A nanobody against a bacterial peptidase A2 domain

The target is a bacterial peptidase A2 domain-containing protein, with the sequence: MSHRFDLQERLIIVPVRLFGPAGDTIVRFALDTGASRTLVNTEVMVLLGYDLAMASDRIEVTTGSGIEFCVRLPVECLESVGRALERFPVLCHTLPPSAQIDGLLGLDFFRGCYLGIDLRNGEITVTP

The starting nanobody, numbered sequentially rather than by an antibody scheme, is: EVQLVESGGGLVQAGGSLRLSCVASGIDLEDHLTAWYRQPPGNERDWVATIYGSRYLQADSVKGRFTVSRDNAKNTLYLQMNSLEPEDTATYYCWDYKADIWGQGTLVTVSS

Predicted structure:
């Protein structure tokens, strides 16, 4: 089964449904084969009821402004492009409001799958 | 060098109000995700409210009673607490996501 994306967007934008303690939401992610890990905007994680201050798994990230921490935690479920993963680890990172995306769907989401991207027809194929 | 300092706690009767402050030094709170947590006596820390940019979210247990705001000129986060209940008795902490630091806390005691 294929999933369409808008060829007029500068990025490959897909809907992602995220589940958390406070409910679920559908948000905009960029499919990013250059990202090894799936990243979710921290605001979305807080809205879903995740407690970022009490998370035990943190990763140091070096930026131009110095050293920052990035929380890694498993979301209850993440669904996109016909695939649903439970207890899926994501990185929580702040994104600027101007980015107009809520996260990056990285290679970790597609591990073990055939991923086909048809940039001519605006189609994504995912096969386990 | 990075510090968060809470103040404004105290003893208040049920139905009363308090305003808590969290003053930051060594970081600029304007673009930070920061939050209020509370630790009731003998219990774990519970999330109260989070502010990011111009928006904030709050726990259902304080919705409609607590308001979070930030004064960027003073680099200070506020928690306005109204209609206080004995269940609100706790040590209140502020926390910054980017720096992963806590303040020392300010005690709020709500008597019946």

Everything said here about binding comes from assessing a predicted interface, so structures and outcomes alike are computed, not measured.

1. We start with L33K+K98R, and computed binding goes down sharply. In the starting design, our template for now, Leu33 of CDR1 rests on the target's Thr42. Lys98 of CDR3 lies against the target's Glu68, and its backbone hydrogen-bonds to that of target Phe69. The mutant cannot be placed on the target with confidence, so we have no new contacts to read. A charge replacing leucine may be the more disruptive change, but we cannot separate the two.

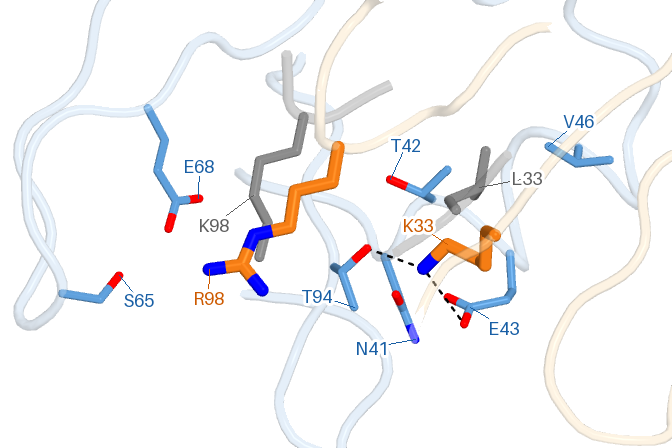
L33K+K98R near target Thr42, Glu43 and Glu68, with old side chains in gray, new ones in orange and target residues in blue. The close-ups each come from a single predicted structure, whose polar contacts are dashed; the discussion ignores those that don't recur across predictions.

2. With L57P, predicted affinity is lower. Leu57, in CDR2, covers Val46 and Leu47, two hydrophobic residues on a target helix. The proline mutant has no reliable binding geometry. Proline reaches less far and constrains the backbone, and either could spoil the fit to this patch.

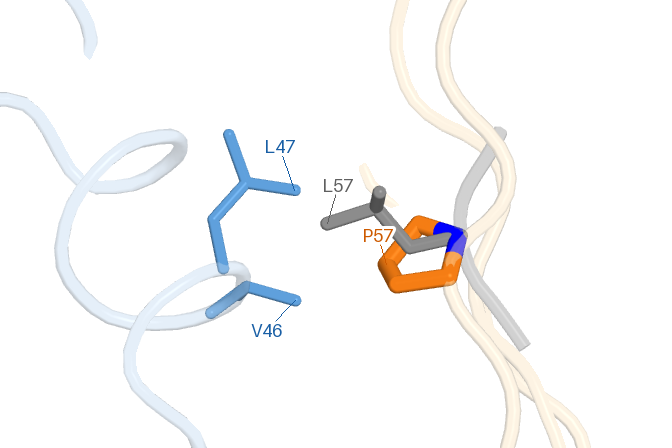
L57P beside target Val46 and Leu47.

3. Next comes L57T+Y97S, for which computed binding goes a long way down. The template's Tyr97, in CDR3, packs against target Thr42, Leu52, Val71 and Cys92, and hydrogen-bonds to the backbone of the last two. Serine is presumably too short for either job, while threonine offers the target's Val46 and Leu47 less hydrophobic surface. The model finds no convincing pose, and either mutation could be responsible.

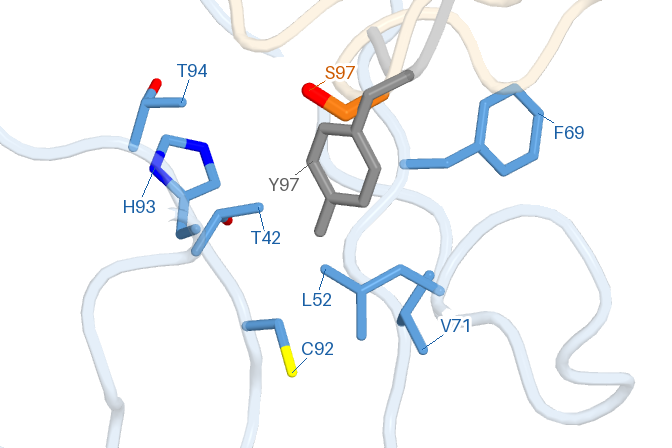
Y97S among target Thr42, Leu52, Val71 and Cys92.

4. W95V gives a much lower predicted affinity. Trp95, at the base of CDR3, sits against the target's Leu52 and Ala53. With valine there, the placement of the nanobody becomes uncertain. Valine is hydrophobic too, so the likely loss is the size and shape of the indole ring.

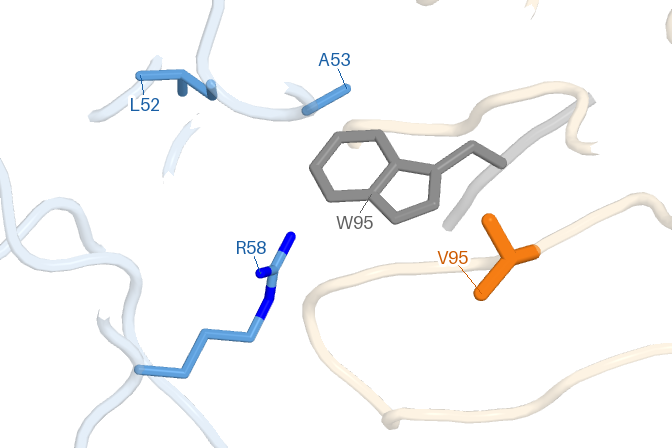
W95V with target Leu52, Ala53 and Arg58.

5. For W95L+A99I+D100A, computed binding goes down steeply. All three mutations are in CDR3. They remove the tryptophan from target Leu52 and Ala53, enlarge an alanine that only grazes target Phe69, and delete the carboxylate that forms a salt bridge with target Arg58. No dependable pose emerges. Mutant 4 suggests that losing the tryptophan could be enough, though this combination cannot establish it.

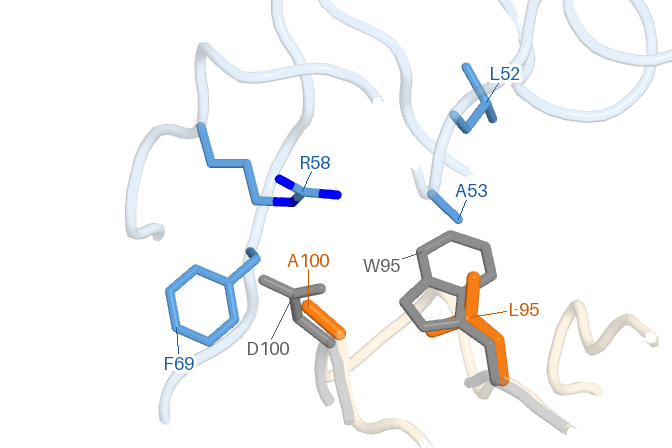
D100A and W95L, laid onto the template's pose, near target Leu52, Ala53, Arg58 and Phe69.

6. Y52K leaves predicted affinity about where it was. Tyr52, in CDR2, leans on the target's Glu43. The lysine does the same and also reaches target Thr94, while elsewhere the nanobody's Lys98 gains a salt bridge with target Glu68. We might expect a positive charge beside Glu43 to help, but it forms no salt bridge there. The template stays as it is.

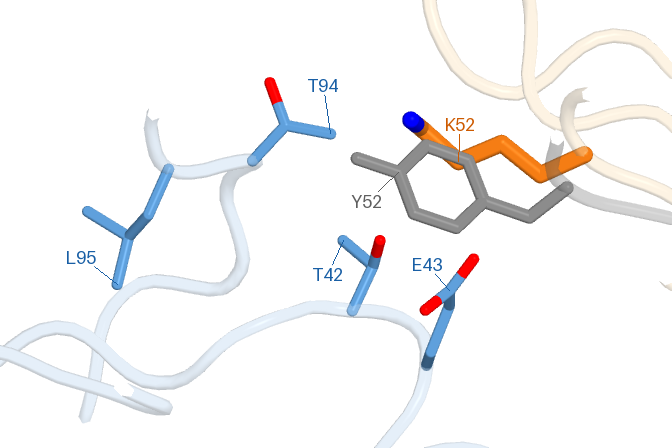
Y52K near target Thr42, Glu43, Thr94 and Leu95.

7. Under K98W, computed binding goes down by a wide margin. The template's Lys98 lies along target Glu68 and pairs its backbone with target Phe69, whereas the mutant has no trustworthy pose. Tryptophan could in principle make the same backbone bond, so the side chain is the suspect. A slim, flexible, positive residue probably suits this acidic spot better than a bulky ring.

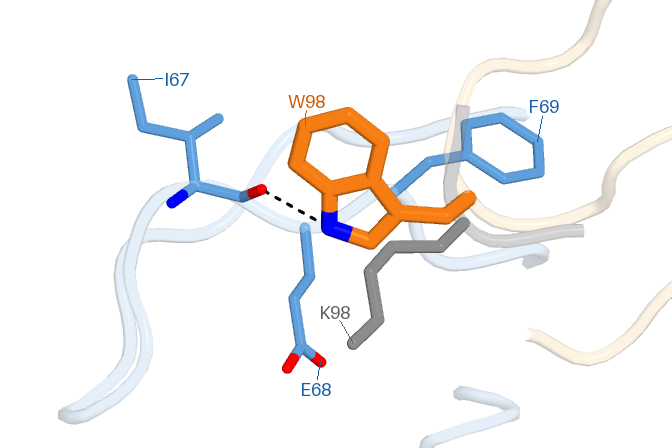
K98W beside target Ile67, Glu68 and Phe69.

8. Now Y52E, and predicted affinity is essentially unchanged. In place of tyrosine's packing on target Glu43, the glutamate hydrogen-bonds to target Thr42, with its charge close to the like charge of Glu43. The nanobody's framework residue Arg45 also loses contact with target Met54. Gains and losses may cancel, and with mutant 6 this suggests that charge matters little at position 52. We keep the template.

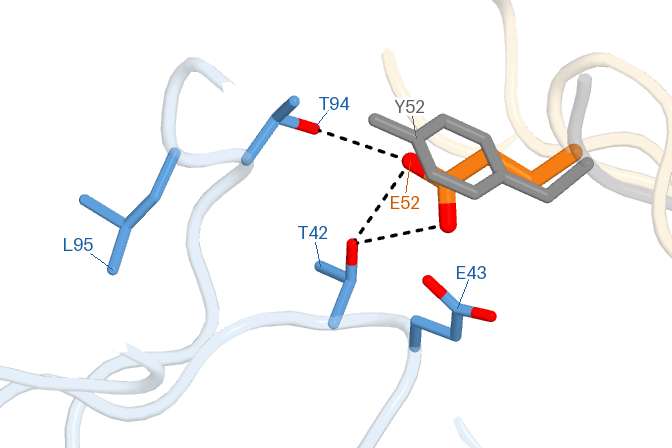
Y52E near target Thr42, Glu43, Thr94 and Leu95.

9. The combination Y52L+Y97S+D100Y has lower predicted affinity. It takes away one tyrosine from target Glu43, another from the site around target Val71 and Cys92, and the aspartate that pairs with target Arg58. What the replacements touch is unclear, because the pose is unreliable. Position 52 has been tolerant so far, which points toward the two CDR3 mutations without telling them apart.

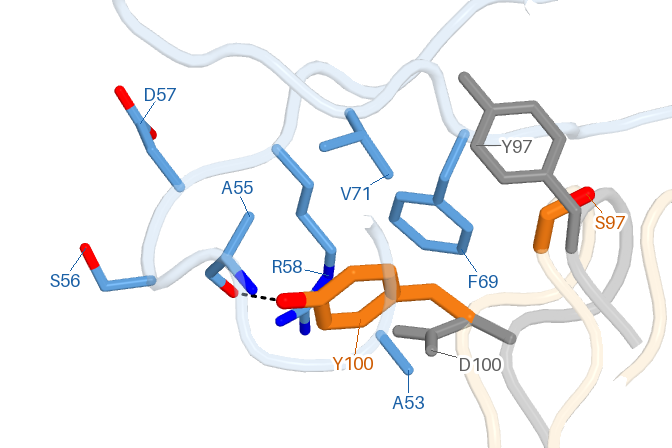
D100Y and Y97S near target Ala53, Arg58, Phe69 and Val71.

10. With T50S, computed binding goes down. The nanobody's Thr50, in CDR2, packs against target Val46. Serine keeps the hydroxyl and lacks only a methyl group, yet the mutant no longer docks with confidence. That methyl may supply useful hydrophobic contact, or it may help hold CDR2 in shape.

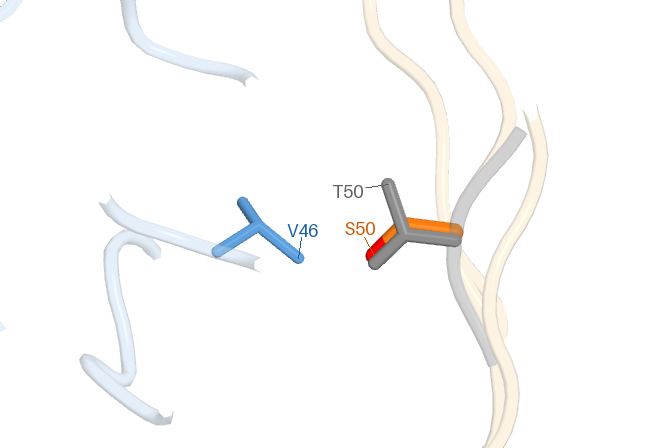
T50S, laid onto the template's pose, beside target Val46.

11. A99K sends computed binding strongly up. Where the nanobody's Ala99 only brushed target Phe69, the lysine hydrogen-bonds to the target backbone at Ser65 and Ile67. The likely explanation is reach: a long side chain delivers an amino group to backbone carbonyls that alanine cannot engage. This mutant becomes the template.

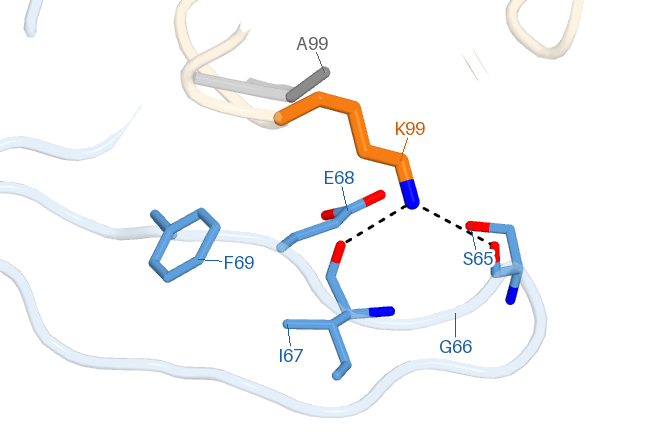
A99K beside target Ser65, Gly66, Ile67, Glu68 and Phe69.

12. On that template, R55K+L57F+D100N gives higher predicted affinity. In CDR2, Lys55 keeps arginine's salt bridge to target Glu43 and adds packing against it. Phe57 contacts target Glu43 and Val46, where leucine contacted Val46 and Leu47, and the nanobody's Tyr52 comes away from Glu43. Asn100 gives up the salt bridge to target Arg58 but still lies against Arg58 and Phe69. Closer packing around the target helix may account for the gain, though no mutation is isolated here. All three go into the template.

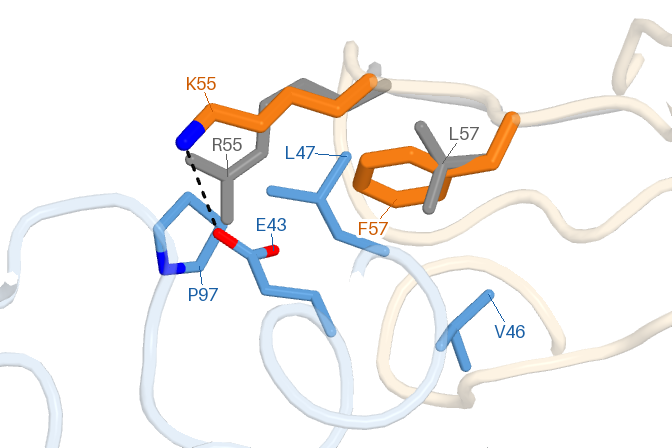
L57F and R55K near target Glu43, Val46, Leu47 and Pro97.

13. For L33F+Y97L+N100W, computed binding goes down. Phe33 contacts target Thr42, Val46 and Leu52, where leucine touched Thr42 and Thr94. Trp100 adds target Ala53 and Val71 to the Arg58 and Phe69 contacts. Leu97, however, only skims its neighbors, and tyrosine's hydrogen bonds to the backbone of target Val71 and Cys92 are gone. Elsewhere the nanobody's Tyr52 returns to target Glu43, but Thr50 leaves target Val46 and Lys99 loses its bond to target Ser65. The larger rings apparently fail to make up for these losses, and may contribute to them.

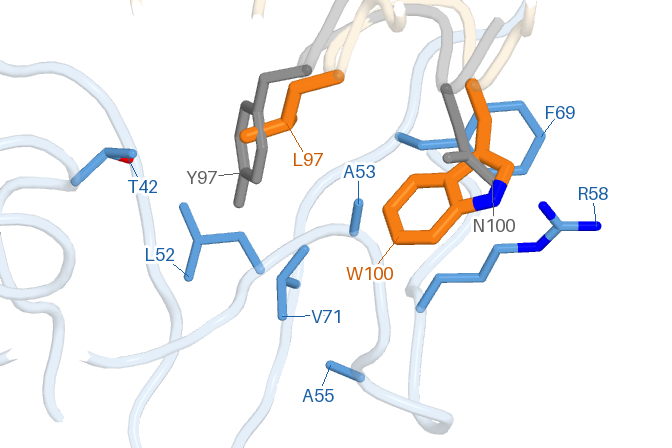
Y97L and N100W among target Thr42, Leu52, Ala53, Arg58, Phe69 and Val71.

14. With Y52T, predicted affinity is higher. In the current template, Tyr52 hydrogen-bonds to the backbone of target Leu95. Threonine gives up that bond and makes only glancing contact with target Glu43, so the contacts do not explain the gain. Perhaps a compact residue lets the remodelled CDR2 settle more comfortably. We carry Thr52 forward.

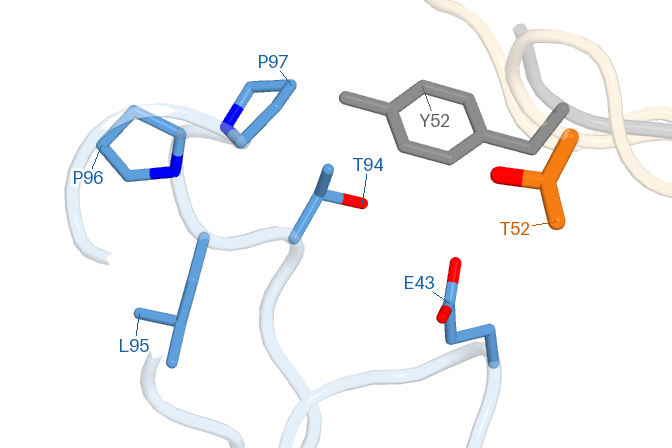
Y52T near target Glu43, Thr94, Leu95, Pro96 and Pro97.

15. N100D restores the original aspartate, and computed binding holds about steady. Asn100 hydrogen-bonds to target Arg58 and aspartate forms a salt bridge with it, while both pack against Arg58 and target Phe69. The charge seems to add little, which suggests that the gain in mutant 12 came mainly from its CDR2 mutations. The template keeps asparagine.

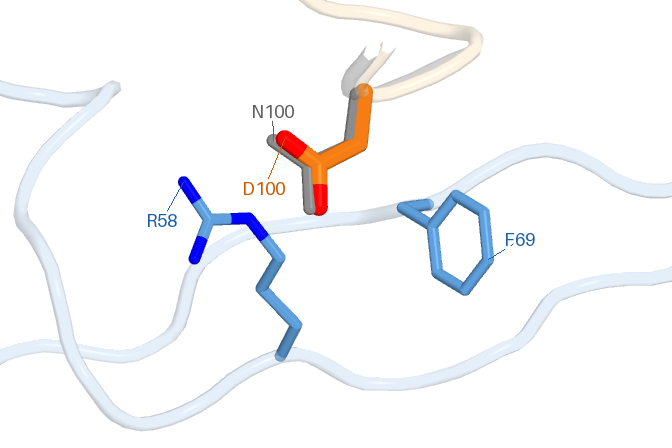
N100D beside target Arg58 and Phe69.

16. Computed binding goes up with T52V+G53N. Valine, similar to threonine in shape but nonpolar, turns a faint touch on target Glu43 into steady packing. The nanobody's Gly53 had no lasting contact, whereas Asn53 hydrogen-bonds to the backbone of target Leu95 and rests against target Pro97. Meanwhile the nanobody's Asn100 loses its hydrogen bond to target Arg58. Either CDR2 mutation could supply the gain, and the pair enters the template together.

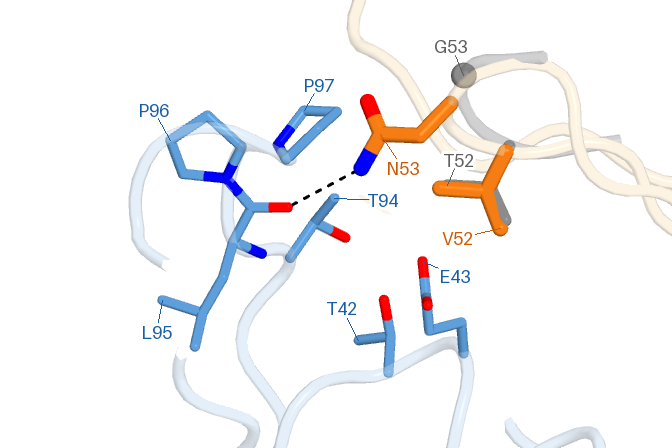
G53N and T52V near target Glu43, Thr94, Leu95, Pro96 and Pro97.

17. N100I makes predicted affinity much lower. The template's Asn100 lies against target Arg58 and Phe69, and with isoleucine the model cannot settle on a pose. Since asparagine and aspartate perform alike, this position seems to prefer a small polar side chain. Isoleucine's branching next to the backbone could also strain CDR3.

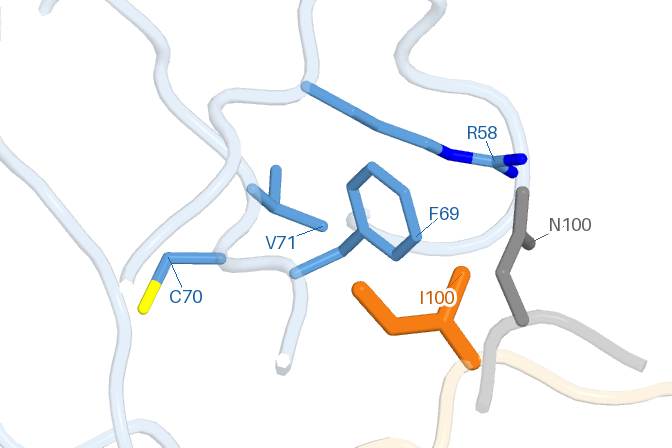
N100I near target Arg58, Phe69, Cys70 and Val71.

18. With W95M, computed binding again goes far down. The nanobody's Trp95 still covers target Leu52 and Ala53 in the template, and the methionine mutant has no credible placement. Methionine is longer and more flexible than valine, yet it too falls short. This supports the idea that the broad, rigid ring matters, for contact with the target or for the shape of CDR3.

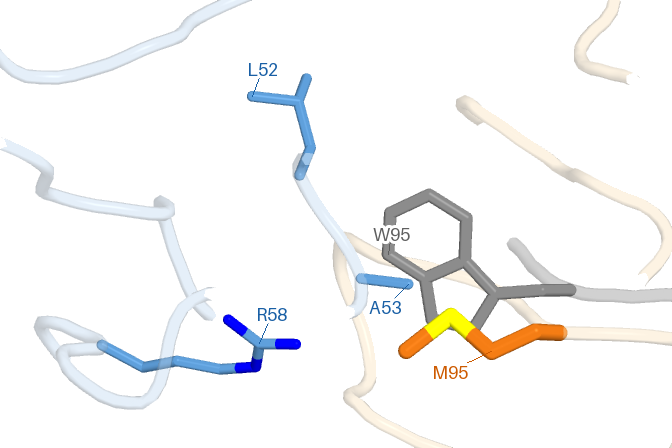
W95M with target Leu52, Ala53 and Arg58.

The best design overall is mutant 16, which carries Y52V+G53N+R55K+L57F+A99K+D100N relative to the start. Its predicted affinity is much higher than the starting nanobody's, and its interface is modelled with confidence.

Its sequence is: EVQLVESGGGLVQAGGSLRLSCVASGIDLEDHLTAWYRQPPGNERDWVATIVNSKYFQADSVKGRFTVSRDNAKNTLYLQMNSLEPEDTATYYCWDYKKNIWGQGTLVTVSS

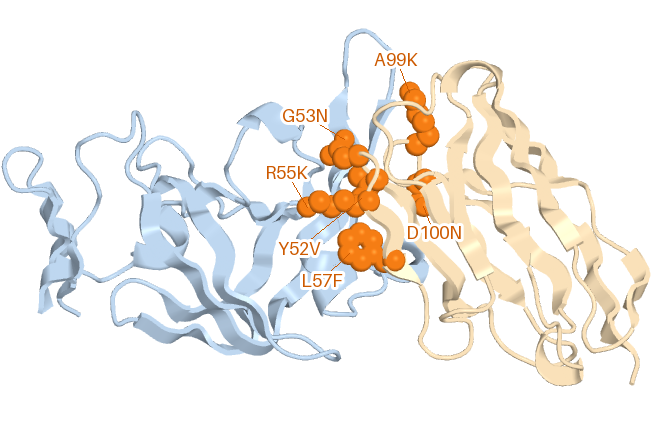
The whole final complex, with the target in pale blue, the nanobody in pale orange and the side chains that differ from the start as orange spheres.

So what does this target want? The predictions favor two aromatic anchors in CDR3: Trp95 on target Leu52 and Ala53, and Tyr97 reaching the backbone of target Val71 and Cys92. Every mutant lacking either has lower predicted affinity, although only the tryptophan is tested alone. Next to them, the predictions favor Lys98 along target Glu68, paired by its backbone to target Phe69, and Lys99 donating hydrogen bonds to the backbone of target Ser65 and Ile67. Lys99 is the largest gain traceable to one mutation. Position 100 does best with asparagine or aspartate against target Arg58 and Phe69.

On the target helix, the favored arrangement is Leu33 on target Thr42, Thr50 on target Val46, a compact residue at 52, Lys55 paired with target Glu43, and Phe57 over target Glu43, Val46 and Leu47. Asn53 extends the interface to target Leu95 and Pro97. The support for Leu33, Asn53, Lys55 and Phe57 comes only from combined mutations. Framework residues Tyr37, Arg45 and Trp102, never varied, cover target Asp51, Ala53 and Met54 between them.

The predictions argue against shrinking either aromatic anchor, trimming Thr50 to serine, or placing proline at 57, tryptophan at 98 or isoleucine at 100. They also show little return from adding charge at 52 or 100, even with an oppositely charged target residue close by.